# Side-chain replacements in a minibinder against type III pantothenate kinase

A tyrosine on a loop near the C-terminus of type III pantothenate kinase from Cyanobacteriota marked this site, with a helix on one side and a strand edge on the other. Every structure and binding effect described here was computed rather than measured.

Target sequence: MAQWWALMIGNSRLHWGAFADHTLQGIEHTDHETLGTGVQQLQYVASVVPRQTTWIEAQFPEARVITLRDIPLRHCYPQLGIDRALAVWGAGQHYGFPCLVIDGGTALTFSGATGDRQWLGGAILPGLKLQFKSLAQATAALPEVNLPEQLPQRWARETQGAIASGITRTVLAGVNDFIQAWQAEFPQGKILVTGGDGPWLAQHIPRLIYDPALIFRGFQALKEP

Starting binder, 87 residues: GDPNAGLAMVLRAYAEHNERKNSINMEDPEIFIEIQLLFGELSDADKEAFAAIVRRLEAGLGDSDESMAAFLRDARDAARELLRRSR

Co-folded model of the target and the binder:
């Protein structure tokens, strides 16, 4: 039974997937420049942080750095983030094409692929937590508000509730609009949600299937049978 | 009430557990994915029944990985049983 690892280098953390042959066994998250537990045979690396890629290459010179050329999606534009391509590839391979992936990470992204495995397109906006932080950072008067578990009253009568209402309700309305447009075009298409805010999104839009492993299903699907 | 309350409770419990840990054993997400799929096939009445069951299960949920795994398996088994009775 061959044990191997794949690494997704994210903006905030490193994400390590441990595999036995073709089966994902687990996912571990570490800070930048911190190795996952027991990592030995690092086979694949994908990255959105070049400095961390350099650090990993020094540690694992035989690891293959995955680029868009390695992902069998047609018509990916050259600047498409490798994380988005991997997640869509993994979702399509595991759940079927066509598929839409909603990633509730540092950025909130929409990434779609057609039934014949073409990159459909997508959208990018600030993630939920980044939106809350941006108001506090960009204004002297607005406090930093945490993402609330429950949807706040729409017409709030104090500042913290107004911030929470504005961000949560407009983001959910926007996500639902993308879902509606997706379903109109692809009535049988799958819709998956991933990323750190994925559970929050799935809580408020229950038709979404939360799968924390989509990127690693993408790595799995790149490995030859 | 909210017909999705049961699924929301499972989602929240699982997400909070994972936030306290730096790792995910894939057994748990696979069970959780199955729960989500089964839930999507439940009637509104069965979704309410599911919520009642999950509330009882969550009351006994501890902080350990073993407790979370048992919670997820019990929730999955509840969803499976609700579907079996309705067919």
């Amino acid at each position: 039974m061959a044990q191997w690892w794949a690494l997704m280098i994210g903006n905030s953390r490193l994400h390590w997937g441990a595999f036995a042959d073709h089966t994902l066994q687990g996912i571990e998250h570490t800070d930048h420049e911190t190795l996952g537990t027991g990592v030995q045979q690092l086979q694949y690396v994908a990255s959105v942080v070049p400095r961390q890629t350099t650090w990993i290459e020094a540690q694992f010179p035989e690891a293959r750095v995955i680029t868009l050329r390695d992902i069998p999606l047609r018509h990916c534009y050259p600047q498409l983030g490798i994380d988005r391509a991997l997640a869509v590839w993994g979702a399509g391979q595991h759940y079927g094409f066509p598929c839409l992936v909603i990633d509730g990470g540092t950025a909130l992204t929409f990434s779609g692929a057609t039934g014949d495995r073409q990159w459909l397109g997508g959208a990018i906006l600030p993630g939920l937590k980044l939106q809350f932080k941006s108001l506090a950072q960009a204004t002297a008067a607005l406090p930093e508000v945490n993402l609330p578990e429950q949807l706040p009253q729409r017409w709030a009568r104090e500042t913290q509730g107004a911030i929470a209402s504005g961000i949560t309700r407009t983001v959910l309305a926007g996500v639902n609009d993308f879902i509606q447009a997706w379903q109109a075009e692809f009535p049988q298409g799958k819709i998956l949600v991933t990323g750190g805010d994925g559970p929050w999104l799935a809580q408020h839009i229950p038709r979404l299937i939360y799968d924390p492993a989509l990127i690693f299903r993408g790595f799995q699907a790149l490995k030859e049978p | 009430g909210d017909p999705n309350a049961g699924l929301a409770m499972v989602l929240r419990a699982y997400a909070e557990h994972n936030e306290r840990k730096n790792s995910i054993n894939m057994e748990d997400p696979e069970i959780f994915i199955e729960i989500q799929l089964l839930f999507g096939e439940l009637s509104d009445a069965d979704k309410e029944a599911f919520a009642a069951i999950v509330r009882r299960l969550e009351a006994g949920l501890g902080d350990s990985d073993e407790s979370m795994a048992a919670f997820l398996r019990d929730a999955r088994d509840a969803a499976r049983e609700l579907l079996r009775r309705s067919r």

The binder's first helix lay against target P199, A202 and Q203, its short strand paired with the target's around I27, and its second helix covered the loop bearing that tyrosine, Y210. Each round altered the incumbent, the best design so far.

1. Predicted binding by the L11V, L37F variant resembled that of the starting design, which stayed the incumbent. In the first helix, valine kept target P199 but lost A202, Q203 and Y210. In the second, phenylalanine added target Y95 to I209, and elsewhere binder L7 settled against target P206. Losses and gains may have cancelled.

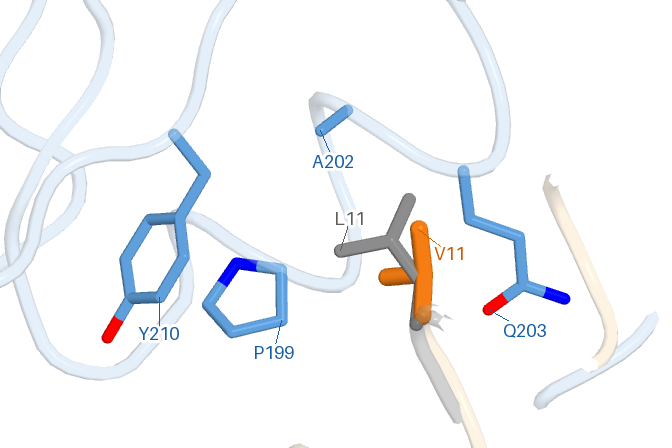
L11V beside target P199, A202, Q203 and Y210, with the old side chain gray, the new one orange and target residues blue. Each close-up shows one of several predicted models, with close polar atoms joined by dashes; the discussion ignores those that don't recur across predictions.

2. With N22Y and M26W, the modelled complex was likely looser than the incumbent's. Loop residue 22 lost its backbone hydrogen bond to target H29. Tryptophan, in the second helix, lost the backbone bond to target Q25 and left L24, I27 and A213, resting on A18 and Q25. One or both rings probably disturbed the strand pairing.

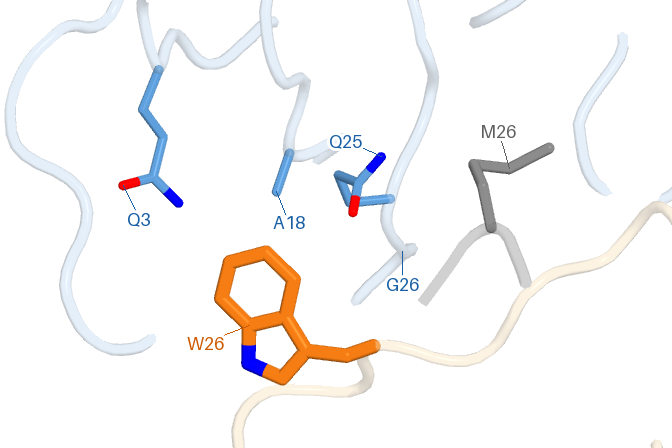
M26W near target Q3, A18, Q25 and G26, with the old binder laid onto the new pose.

3. Next came L37V, and predicted binding held. The shorter side chain only grazed target I209, where leucine had packed, while contacts appeared elsewhere, including a hydrogen bond from binder N22 to target R13. Close packing at 37 seemed dispensable, but leucine stayed.

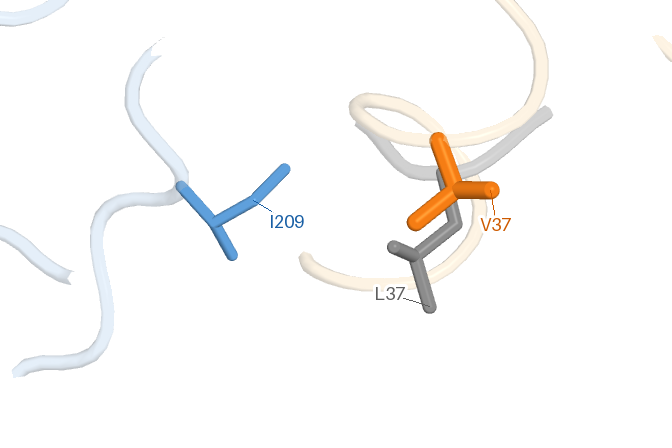
L37V beside target I209.

4. With L11I, the binder was predicted to bind more tightly, and this variant became the incumbent. Isoleucine kept target P199, A202 and Q203 and gave up Y210. Binder N22 again bonded to target R13, though that had brought no benefit in round 3. Perhaps a β-branched side chain longer than valine fitted the target helix better; the contacts alone did not explain the gain.

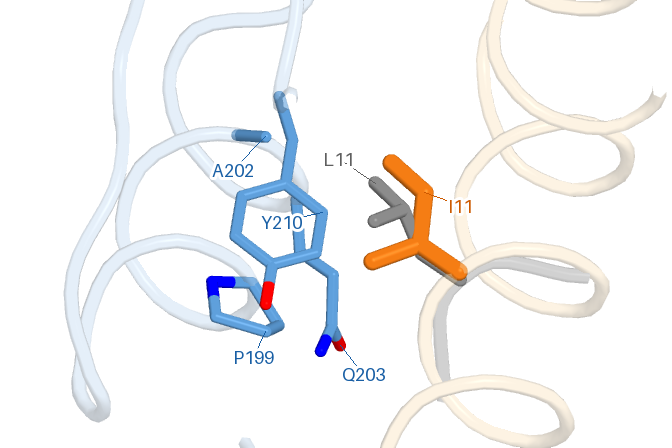
L11I with target P199, A202, Q203 and Y210.

5. The pair M26F and P29T far outperformed the incumbent in the predictions, and both were carried forward. Phenylalanine preserved the backbone bond to target Q25 and the packing against L24 and Q25, while exchanging A213 for R217, a plausible partner for an aromatic ring. Threonine, also in the second helix, met target P212, where the incumbent's proline had made no lasting contact. Binder Y14 also closed onto target Y210 and P212. Neither replacement was tried alone, so the credit could not be divided.

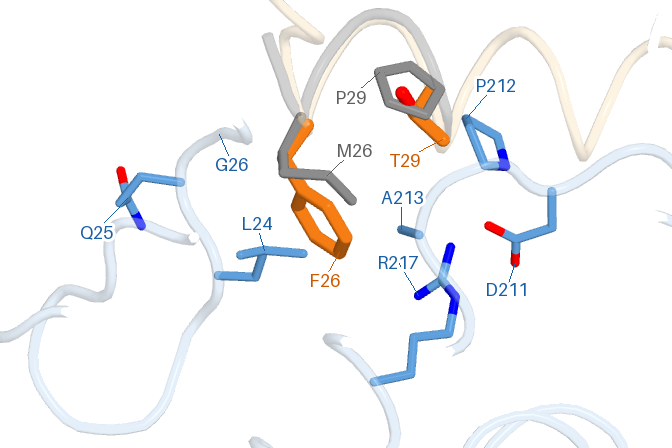
M26F and P29T among target L24, Q25, P212, A213 and R217.

6. Computed binding by the F32L variant resembled the incumbent's, and phenylalanine was retained. From the second helix, leucine leaned on target Y210 as the ring had, suggesting that this contact did not require aromatic stacking.

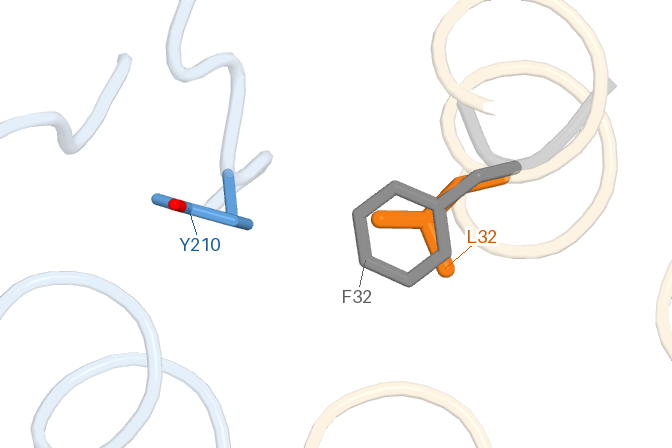
F32L beside target Y210.

7. The complex bearing I11L and S23D was predicted to be looser, and both were dropped. Leucine regained target Y210 but undid the favorable replacement of round 4, and binder A8 lost target Q203. On the strand, serine had only brushed the target, whereas aspartate put a negative charge near target E28. Repulsion may have added to the cost, though its share was not isolated.

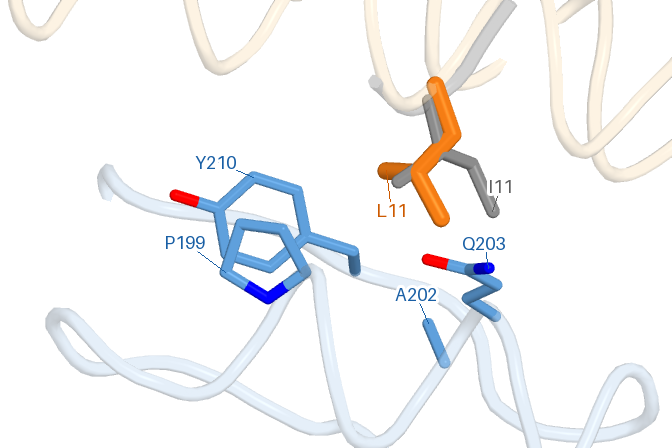
I11L with target P199, A202, Q203 and Y210.

8. For I24Y, predicted binding held, and the incumbent stood. Tyrosine kept the strand's backbone bond to target I27 and the packing against I27 and P212, adding contact with H29 and a hydrogen bond to Y210. Binder F26 lost target R217, however, which may have offset these additions.

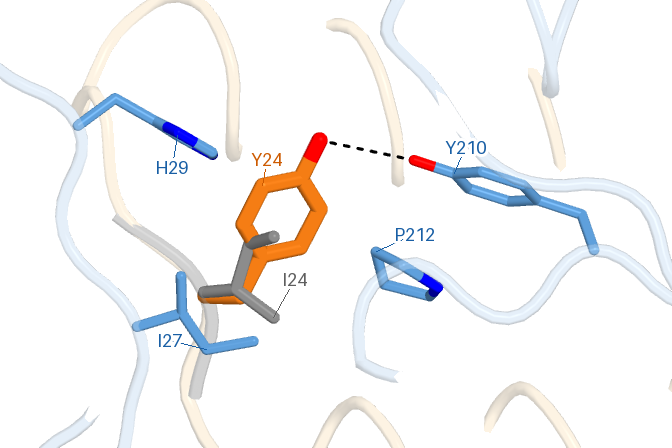
I24Y among target I27, H29, Y210 and P212.

9. With L7F and N22S, the modelled binder appeared to bind just as tightly, and neither was kept. In the first helix, phenylalanine rested on target P206, which leucine had hardly reached. Serine maintained the backbone bond to target H29, so that bond did not need asparagine. Other contacts shifted without net benefit: binder E19 gained a salt bridge to target R13, for instance, while binder Y14 lost target P212.

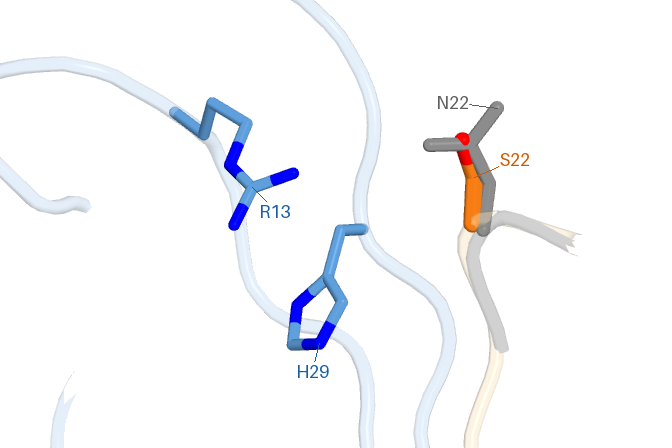
N22S near target R13 and H29.

10. Together, Y14F and E16Q matched the incumbent in predicted binding and were not adopted. Without its hydroxyl, the first-helix ring left target Y210 and only skimmed P212. Glutamine removed a negative charge near target E149 but found no stable partner. Relief of repulsion may have balanced lost packing, or neither mattered much.

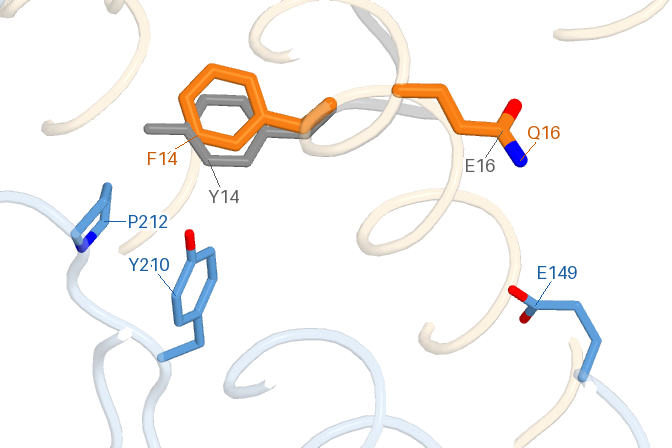
Y14F and E16Q with target E149, Y210 and P212.

11. Predicted binding by the A8T, Q36K variant trailed the incumbent's by a wide margin. Threonine touched target Q203 as alanine had. In the second helix, glutamine had lain against target I209 and Y210 and hydrogen-bonded to the Y210 backbone; lysine gave up all of this and bonded to the backbone of target P206 instead. That made Q36K the likelier cause, although it was not tried alone.

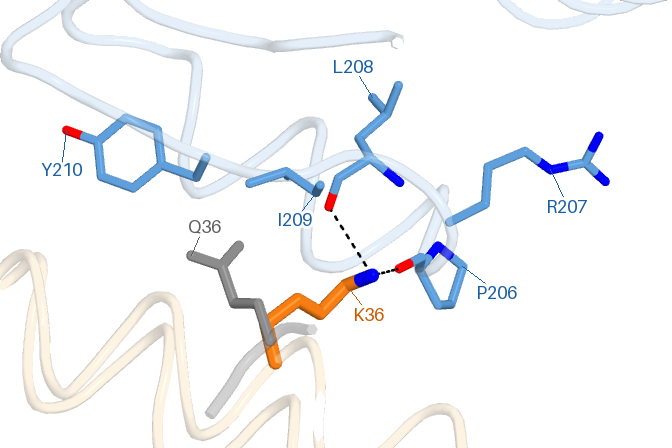
Q36K beside target P206, R207, L208, I209 and Y210.

12. With I33V, the computed complex was likely no different in strength, and isoleucine stayed. Valine still reached target Y95 and D211 from the second helix, and binder F26 picked up target A213. Isoleucine's extra carbon apparently contributed little.

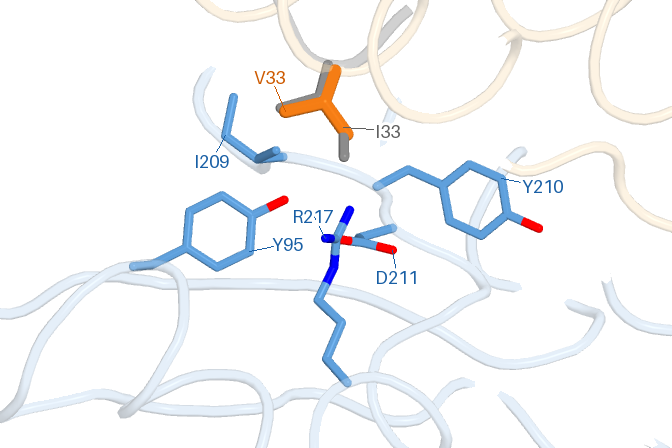
I33V among target Y95, I209, Y210, D211 and R217.

13. The next replacement was A15V, and binding was expected to hold, so alanine remained. Both side chains sat against target P199, while neighboring binder Y14 lost target Y210 in the variant. There seemed to be room on this turn of the first helix, but no reward for filling it.

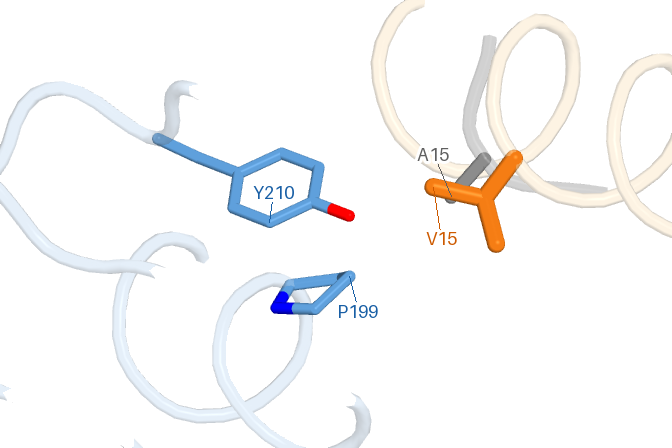
A15V near target P199 and Y210.

14. With Y14F and I24E, the binder was predicted to bind about as tightly as the incumbent, which stood. Residue 14 lost its hold on target Y210 and P212. Glutamate kept the backbone bond to target I27 and the contact with P212, trading packing against I27 for packing and a hydrogen bond with H29. As in round 8, the backbone at 24 seemed to matter more than the side chain.

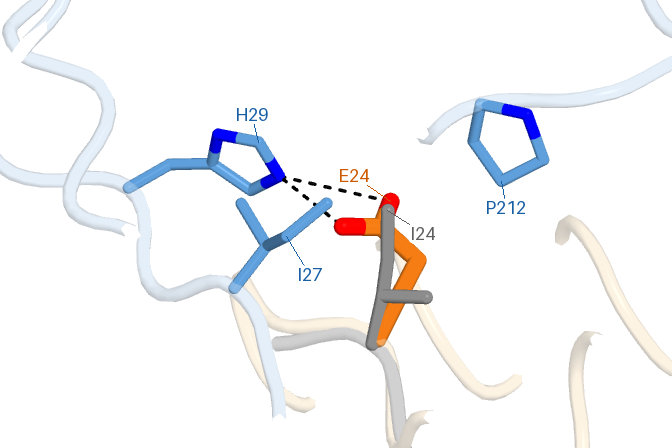
I24E with target I27, H29 and P212.

15. F32N matched the incumbent in the predictions and was not carried forward. The small, polar asparagine scarcely reached target Y210, where the ring had packed, and binder I11 lost target A202. Taken with F32L, this suggested that position 32 bore little of the load.

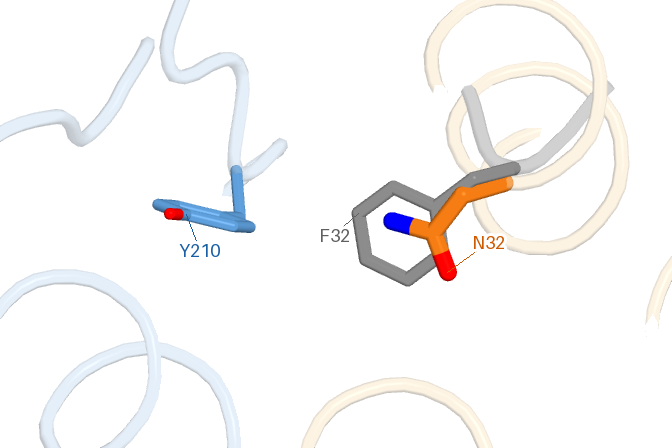
F32N beside target Y210.

16. Computed binding by the Q36F variant fell far behind the incumbent's. The variant could not be placed reliably on the target, so its contacts were unknown. A phenyl ring cannot make glutamine's hydrogen bond to the backbone of target Y210, and losing that bond would account for both this result and round 11.

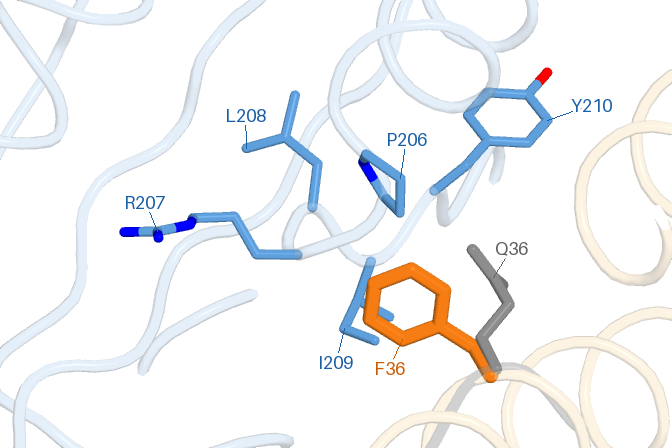
Q36F near target P206 through Y210, with the variant laid onto the earlier design's pose.

The best design overall was that of round 5, carrying L11I, M26F and P29T. Its predicted binding was far better than the starting design's, and its interface was modelled with confidence.

Final binder: GDPNAGLAMVIRAYAEHNERKNSINFEDTEIFIEIQLLFGELSDADKEAFAAIVRRLEAGLGDSDESMAAFLRDARDAARELLRRSR

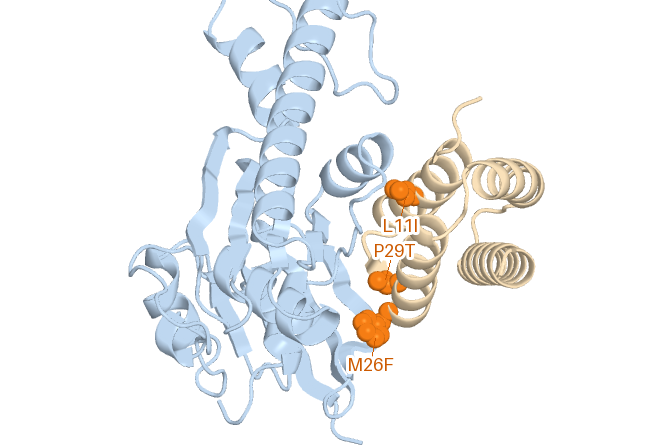
The final complex, with the target pale blue, the binder pale orange and the side chains that differ from the start as orange spheres.

Against this target, the predictions favored glutamine at binder position 36, bonded to the backbone of target Y210, and isoleucine at 11, against target P199, A202 and Q203. They also favored phenylalanine at 26 together with threonine at 29, facing target L24, Q25, R217 and P212, and intact backbone pairing from binder 22, 24 and 26 to target H29, I27 and Q25. Binder positions 14, 15, 24, 32, 33 and 37 tolerated the replacements tried. The computed results argued against lysine or phenylalanine at 36, tyrosine at 22 combined with tryptophan at 26, and possibly a negative charge at 23, beside target E28.